The target is pyruvate synthase subunit PorC, from Bacillota.

Target sequence: MIEVRWHGRGGHGGFTAARLLGLAASVYGGNYAQAFPSFGPERRGAPVLGFTRIDDKPINDHSQVYSCDVVIVLDESLIDSVDVTKGLKDNGVMLINSQKSPNFFNFNVKPKIYTIDATQIALDILGKPITNTVMLGAAVEVTDFVDIDSVYEAIDSFMAKELCEKNKKAAQAAYEFMKGGNQ

Starting minibinder sequence: MLQFQIRIGPNMLAQLKQELIEALASGKKFFKNKKFRKIIRKVLKRIDKFIEALSKIPSEDERNKFFYVLIITVDKNKNPLNAEIIKKRR

Computed backbone of the complex, before any changes:
Amino acid sequence: MIEVRWHGRGGHGGFTAARLLGLAASVYGGNYAQAFPSFGPERRGAPVLGFTRIDDKPINDHSQVYSCDVVIVLDESLIDSVDVTKGLKDNGVMLINSQKSPNFFNFNVKPKIYTIDATQIALDILGKPITNTVMLGAAVEVTDFVDIDSVYEAIDSFMAKELCEKNKKAAQAAYEFMKGGNQ
Amino acid sequence: MLQFQIRIGPNMLAQLKQELIEALASGKKFFKNKKFRKIIRKVLKRIDKFIEALSKIPSEDERNKFFYVLIITVDKNKNPLNAEIIKKRR
């Protein structure tokens, strides 16, 4: 069982990113996956969570995720208001959308920290600061639990036809950036 | 046989319905199979019944005791085999 938590803002695509990862891992990656948001009755404009579970066995757990292997932060400003390390395992991965180097971030726990300026990549390739697919491309390089080709297939099946090529290019650019050894 | 599950609360049923309607209209290969399209239309009708049932529950706290799971089943060649939506209680 691999458990991923996505930190975003309402309308920011955290649950969309969680579903894209789940689709890539299951339908196109040969695993079982589950995607869900964490929300209460009051989620308007607030920090929101998405979750993805991936396993090689059927997933019968419908509980919330209290412990996770990977945390993905779509907006670094959330770090000031939310404990993004809550429940992150000792060998966990933290991937942050930020211009800053990984060494800028100092948490009480010591995850393996990666950063990528996903906002700039999205602006350059998509013309909009929509970072879901950029961060997904980065995530699958640093975690290696889903192939990048499965991400491309998920984008093709999930997104509107006119958005697919640019979003695949955005995911590819993020993947290549992380592959180049940037932390 | 592989499965992808999407779990949502009551407040997201209308959005899920709209996404499935758009998927049927998309021309995407995954949604072109006539048998699978009929299955998705049955899922849409079941979502309508869940929304109607929820409209009879005035308390938001009582409505939020339920959640819904969309289960999509594919074969090893990535062809869609089935879809269903089920109601669960927390």

All structures and outcomes described here are computed predictions, and none has been checked by experiment.

## Position 78

Is K78->L predicted to impair binding to the target? Yes, severely. In the starting design, this binder loop lysine rests against target Y28 and forms a salt bridge with target E153. Leucine cannot pair with that charge, which may explain the loss, but this candidate's placement is too uncertain to describe new contacts. The starting design remains the current lead.

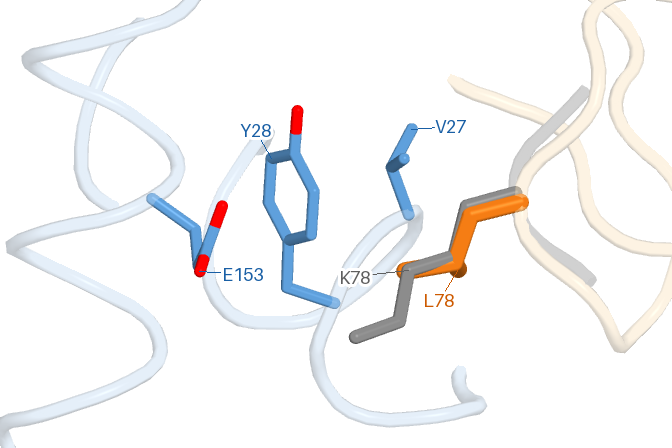
K78->L beside target V27, Y28 and E153, with the old side chain in gray, the new one in orange and target residues in blue. Here and below, any dashes link polar atoms that lie close in one sampled model; the text counts only contacts that most of the models share.

## Position 4

With F4->Y, is predicted binding tightened or loosened? Seemingly neither. F4, in the binder's first strand, sits among target R19, G22, L23, A33 and A35. Tyrosine keeps G22, L23 and A33 and hydrogen-bonds to the R19 backbone, while binder K28 gains contact with target S157. A similar ring seems to do a similar job, and F4 stays.

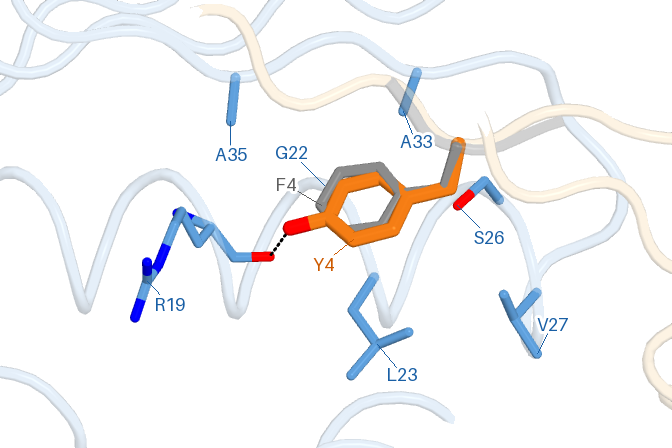
F4->Y among target R19, G22, L23, A33 and A35.

## Position 28

Should the K28->S candidate bind more tightly or more loosely than the current lead? More loosely, the prediction says. This binder loop lysine touches target D156 and hydrogen-bonds to the backbones of D156 and M159; the shorter serine bonds to the target S157 backbone instead. Binder S26 and F30 gain contacts, but L2 and Q3 lose some around target Y32. Lysine's reach may matter, and it is kept.

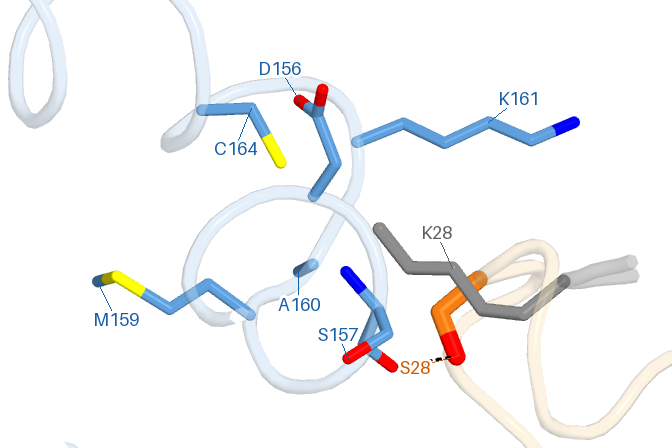
K28->S near target D156, S157, M159 and A160.

## Position 6

Does I6->L impair binding? No, it is predicted to improve it. Isoleucine in the binder's first strand touches only target R19, whereas leucine also reaches F15 and A35. Branching farther from the backbone probably suits this patch. Elsewhere, binder F30 and F31 meet target F158, binder K28 meets target S157, and binder F4 leaves target R19. The edit is carried forward.

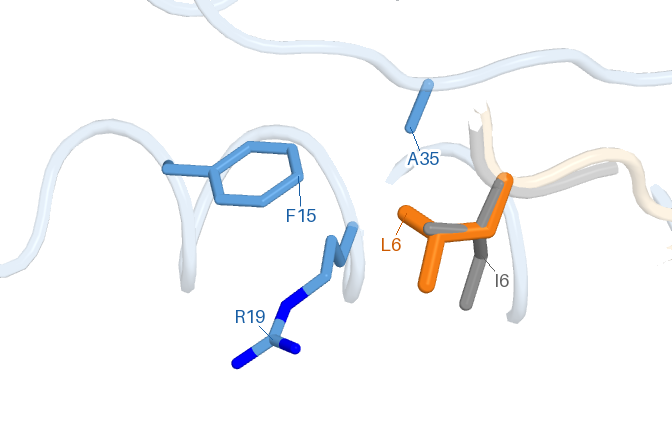
I6->L with target F15, R19 and A35.

## Position 9

With G9->M, is modelled binding tightened or loosened? Neither, by the look of it. The glycine, in the loop after the binder's first strand, only grazes target F39. Methionine lies against that ring, but the added contact from a flexible side chain brings no clear benefit, so the current lead stands.

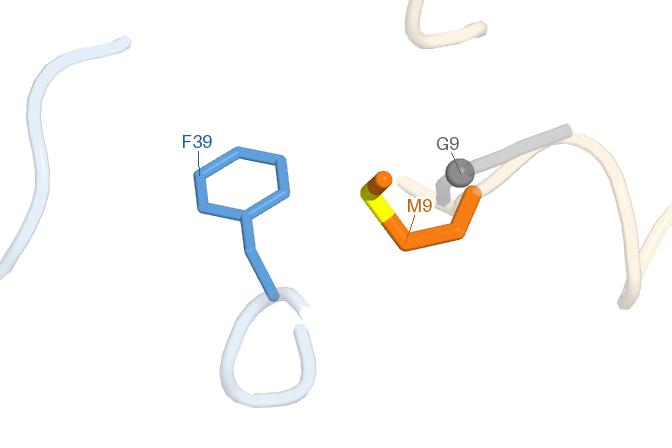
G9->M next to target F39.

## Position 9 again

Would the G9->P candidate bind more tightly or more loosely than the current lead? More tightly, according to the prediction. Where glycine hardly reaches target F39, proline nestles against both P37 and F39. Since methionine also touches F39 without helping, the gain plausibly comes from the P37 contact or from a stiffer binder loop. The current lead now carries I6->L/G9->P.

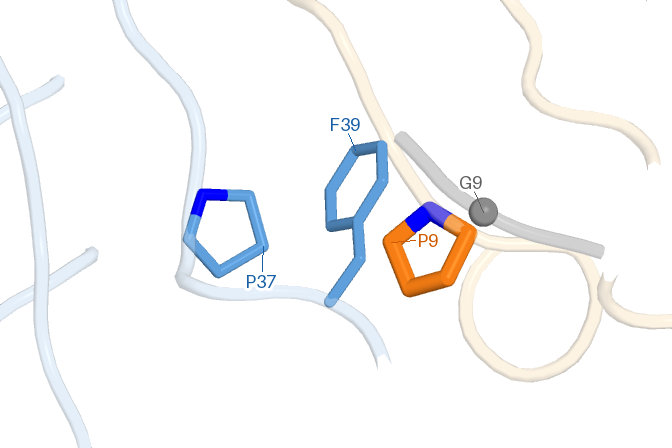
G9->P alongside target P37 and F39.

## Back to position 4

Does F4->Q impair binding? Yes, predicted binding is much weaker. The binder's phenylalanine covers target G22, L23, A33 and A35. Glutamine keeps G22 and L23 and hydrogen-bonds to target S26, but loses both alanines. Given that tyrosine is tolerated, this largely nonpolar patch seems to need a ring more than a hydrogen bond. F4 is retained.

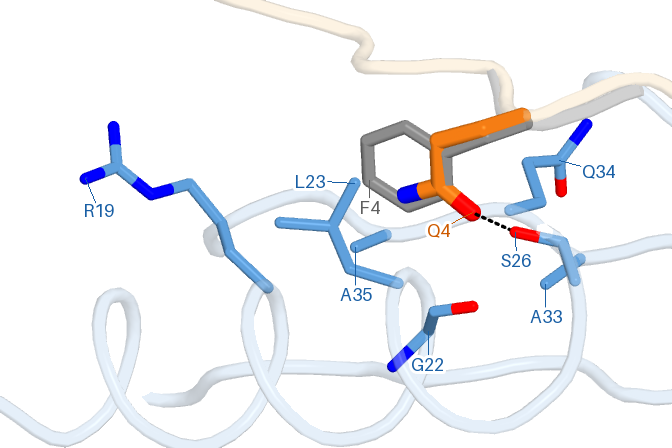
F4->Q amid target G22, L23, S26, A33 and A35.

## Position 2

With L2->A, is computed binding tightened or loosened? Tightened, by the look of it. Leucine, at the start of the binder's first strand, lies against target G30, N31 and Y32. Alanine touches only G30, but binder Q3 gains a backbone-to-backbone hydrogen bond with target N31. The smaller side chain may let the strands pair further. The current lead becomes L2->A/I6->L/G9->P.

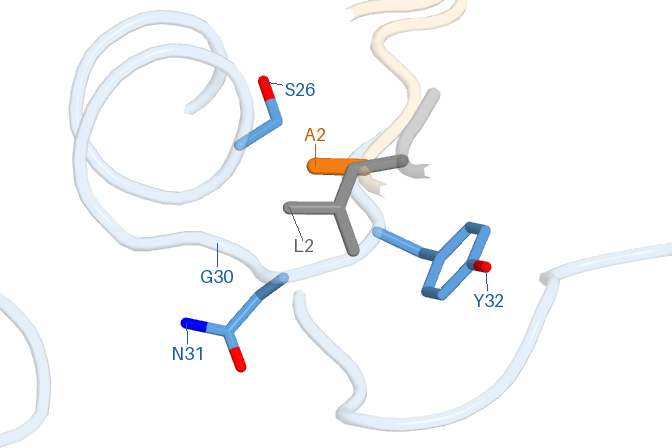
L2->A near target S26, G30, N31 and Y32.

## Position 19

Is the E19->D candidate expected to bind more tightly or more loosely than the current lead? Neither; it does about as well. From the binder's first helix, both glutamate and the shorter aspartate form a salt bridge with target R19. Either length apparently serves, and E19 stays.

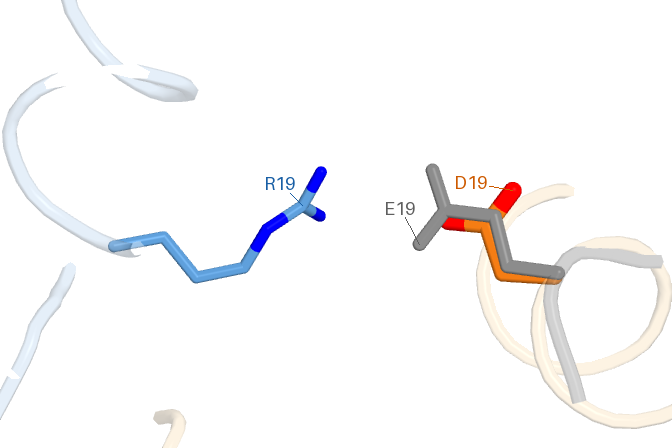
E19->D with target R19.

## Position 8

Does I8->V impair binding? No; predicted binding is left intact. Isoleucine, at the end of the binder's first strand, leans on target F15. The smaller valine gives that up and just brushes target F39, suggesting that this particular F15 contact is dispensable. The edit is not adopted.

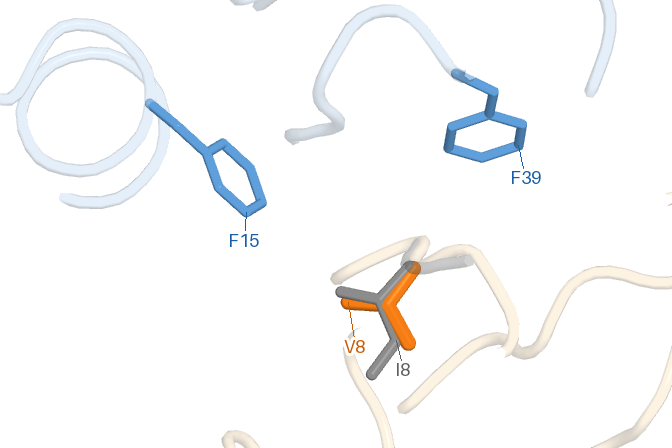
I8->V with target F15 and F39.

## Position 60

With E60->D, is predicted binding tightened or loosened? Seemingly neither. In the binder's third helix, neither acid makes lasting contact with the target, and the charge is the same. The current lead is unchanged.

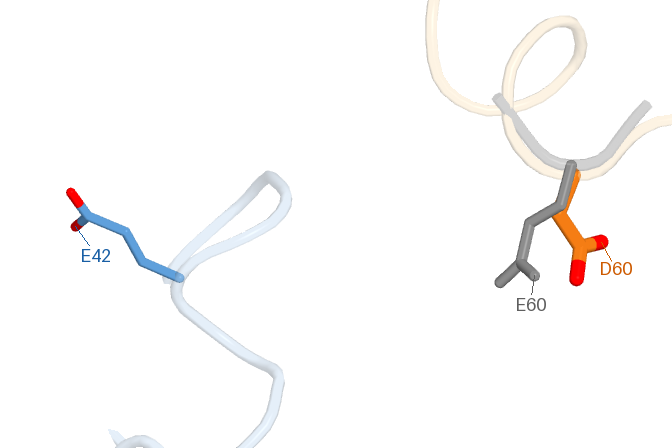
E60->D, shown with target E42.

## Position 90

Would the R90->L candidate hold the target more tightly or more loosely than the current lead? About equally, as modelled. The binder's terminal arginine rests on target F39, while leucine finds no stable partner. That contact appears to count for little, and R90 stays.

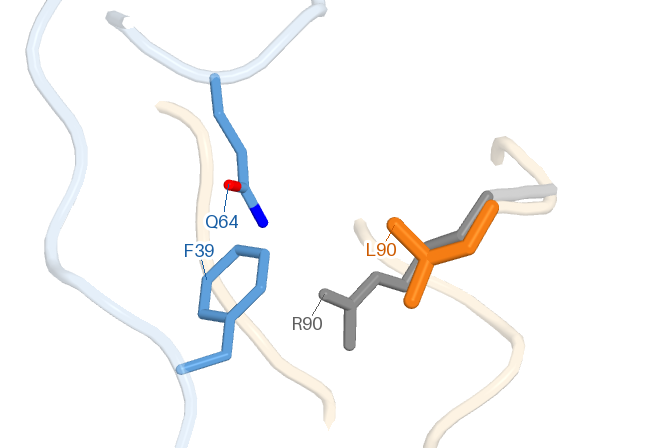
R90->L with target F39 and Q64.

## Position 88

Does K88->T impair binding? No; it is predicted to hold up. Lysine in the binder's third strand only skims target H62, and threonine makes no persistent contact, so there is probably little to lose. The current lead keeps K88.

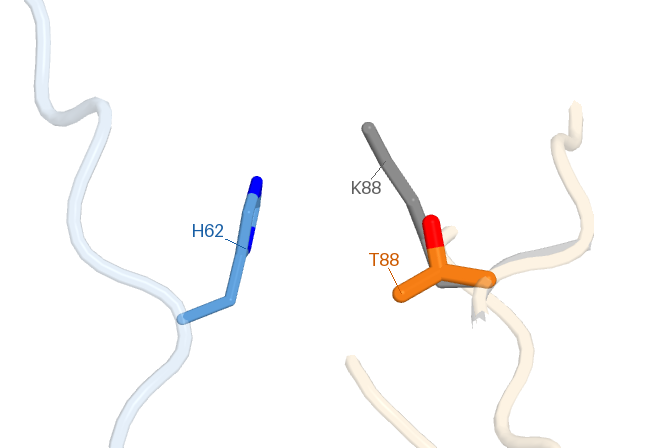
K88->T, shown with target H62.

## Position 58

With P58->D, does modelled binding tighten or loosen? Apparently neither. This binder loop position does not engage the target as proline or as aspartate, which may be why the added charge goes unnoticed. The edit is set aside.

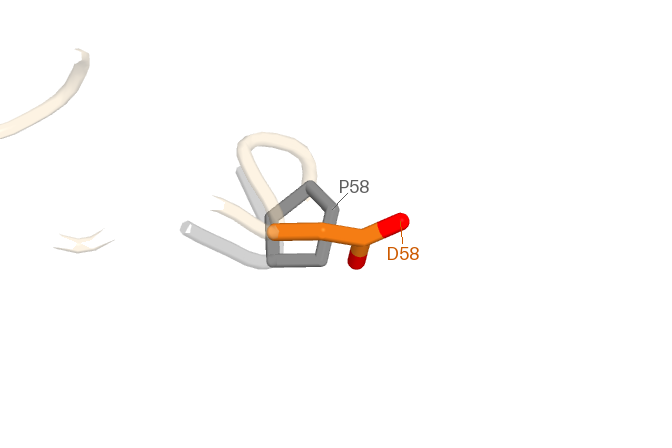
P58->D, with no target residue near enough to draw.

## Position 7

Should the R7->K candidate bind more tightly or more loosely than the current lead? Neither; the prediction is about the same. R7, in the binder's first strand, pairs backbones with target A35, touches F36 and H62, and hydrogen-bonds to the H62 and S63 backbones. Lysine keeps all but the S63 bond, and binder K88 gains contact with H62. Both versions leave a positive charge near target R53, itself positive. R7 stays.

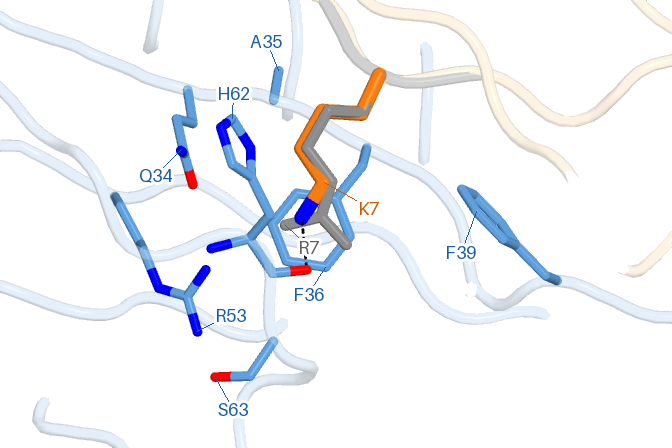
R7->K among target A35, F36, R53, H62 and S63.

## Position 7 again

Does R7->L impair binding? No; computed binding is preserved. Leucine keeps the backbone bond to target A35 and the contacts with F36 and H62, and adds Q34. Arginine's side-chain hydrogen bonds disappear, but so does its like charge near target R53, and binder Q5 gains a hydrogen bond to target H62. These changes may cancel out, and the current lead stands.

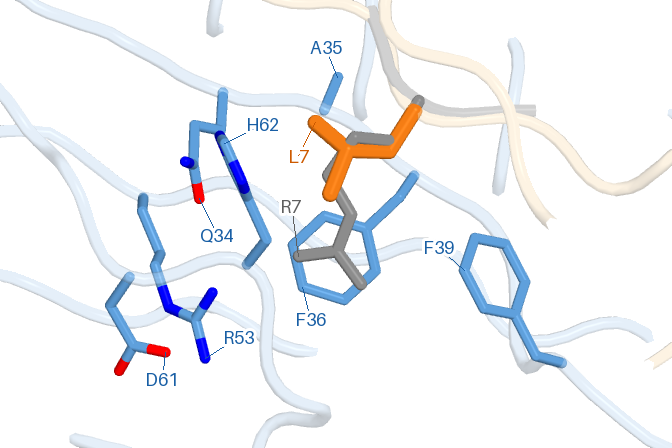
R7->L among target Q34, A35, F36, R53 and H62.

## Position 4 revisited

With F4->W, is predicted binding tightened or loosened? Loosened, by the look of it. Tryptophan keeps the binder phenylalanine's contacts with target G22, L23, A33 and A35 and adds R19 and Q34, so contacts alone do not explain the loss. The double ring may be too bulky for a site that accepts phenylalanine or tyrosine. F4 is kept.

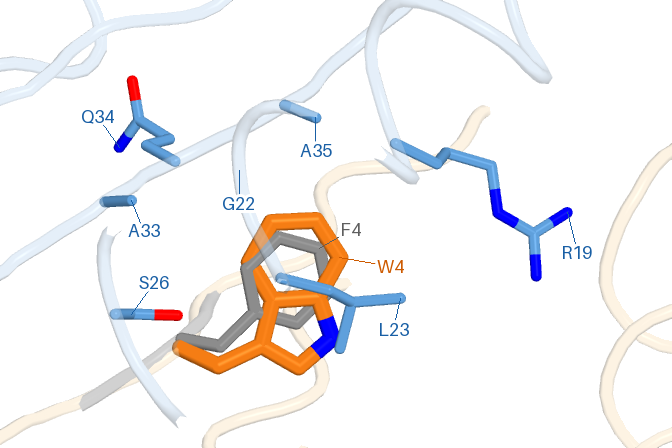
F4->W amid target R19, G22, L23, A33, Q34 and A35.

## What the target asks of a binder

Which candidate comes out best overall? It is L2->A/I6->L/G9->P, predicted to bind far better than the starting design, with a confidently modelled interface.

Its sequence: MAQFQLRIPPNMLAQLKQELIEALASGKKFFKNKKFRKIIRKVLKRIDKFIEALSKIPSEDERNKFFYVLIITVDKNKNPLNAEIIKKRR

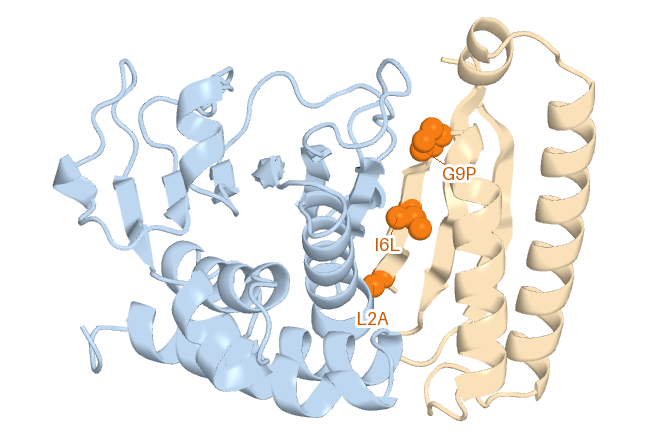
The whole final complex, with the target in pale blue, the binder in pale orange and side chains that differ from the start as orange spheres.

What do the predictions favor? They favor a binder strand whose backbone, at Q3, Q5 and R7, pairs with target N31, A33 and A35. Along it, they prefer a small alanine at position 2, a single aromatic ring at 4 and leucine at 6, followed by proline at 9 against target P37 and F39. They also favor lysines in the binder's loops: K28 to reach the backbone of target D156 and M159, and K78 to meet target Y28 and E153.

And what do they disfavor? Glutamine at binder position 4 and leucine at 78 carry large predicted costs, while tryptophan at 4 and serine at 28 are plainly worse too. There is more freedom at position 7, which accepts arginine, lysine or leucine, at 8, which accepts valine, and at 19, where either acid serves. The edits tried at 58, 60, 88 and 90 make little predicted difference.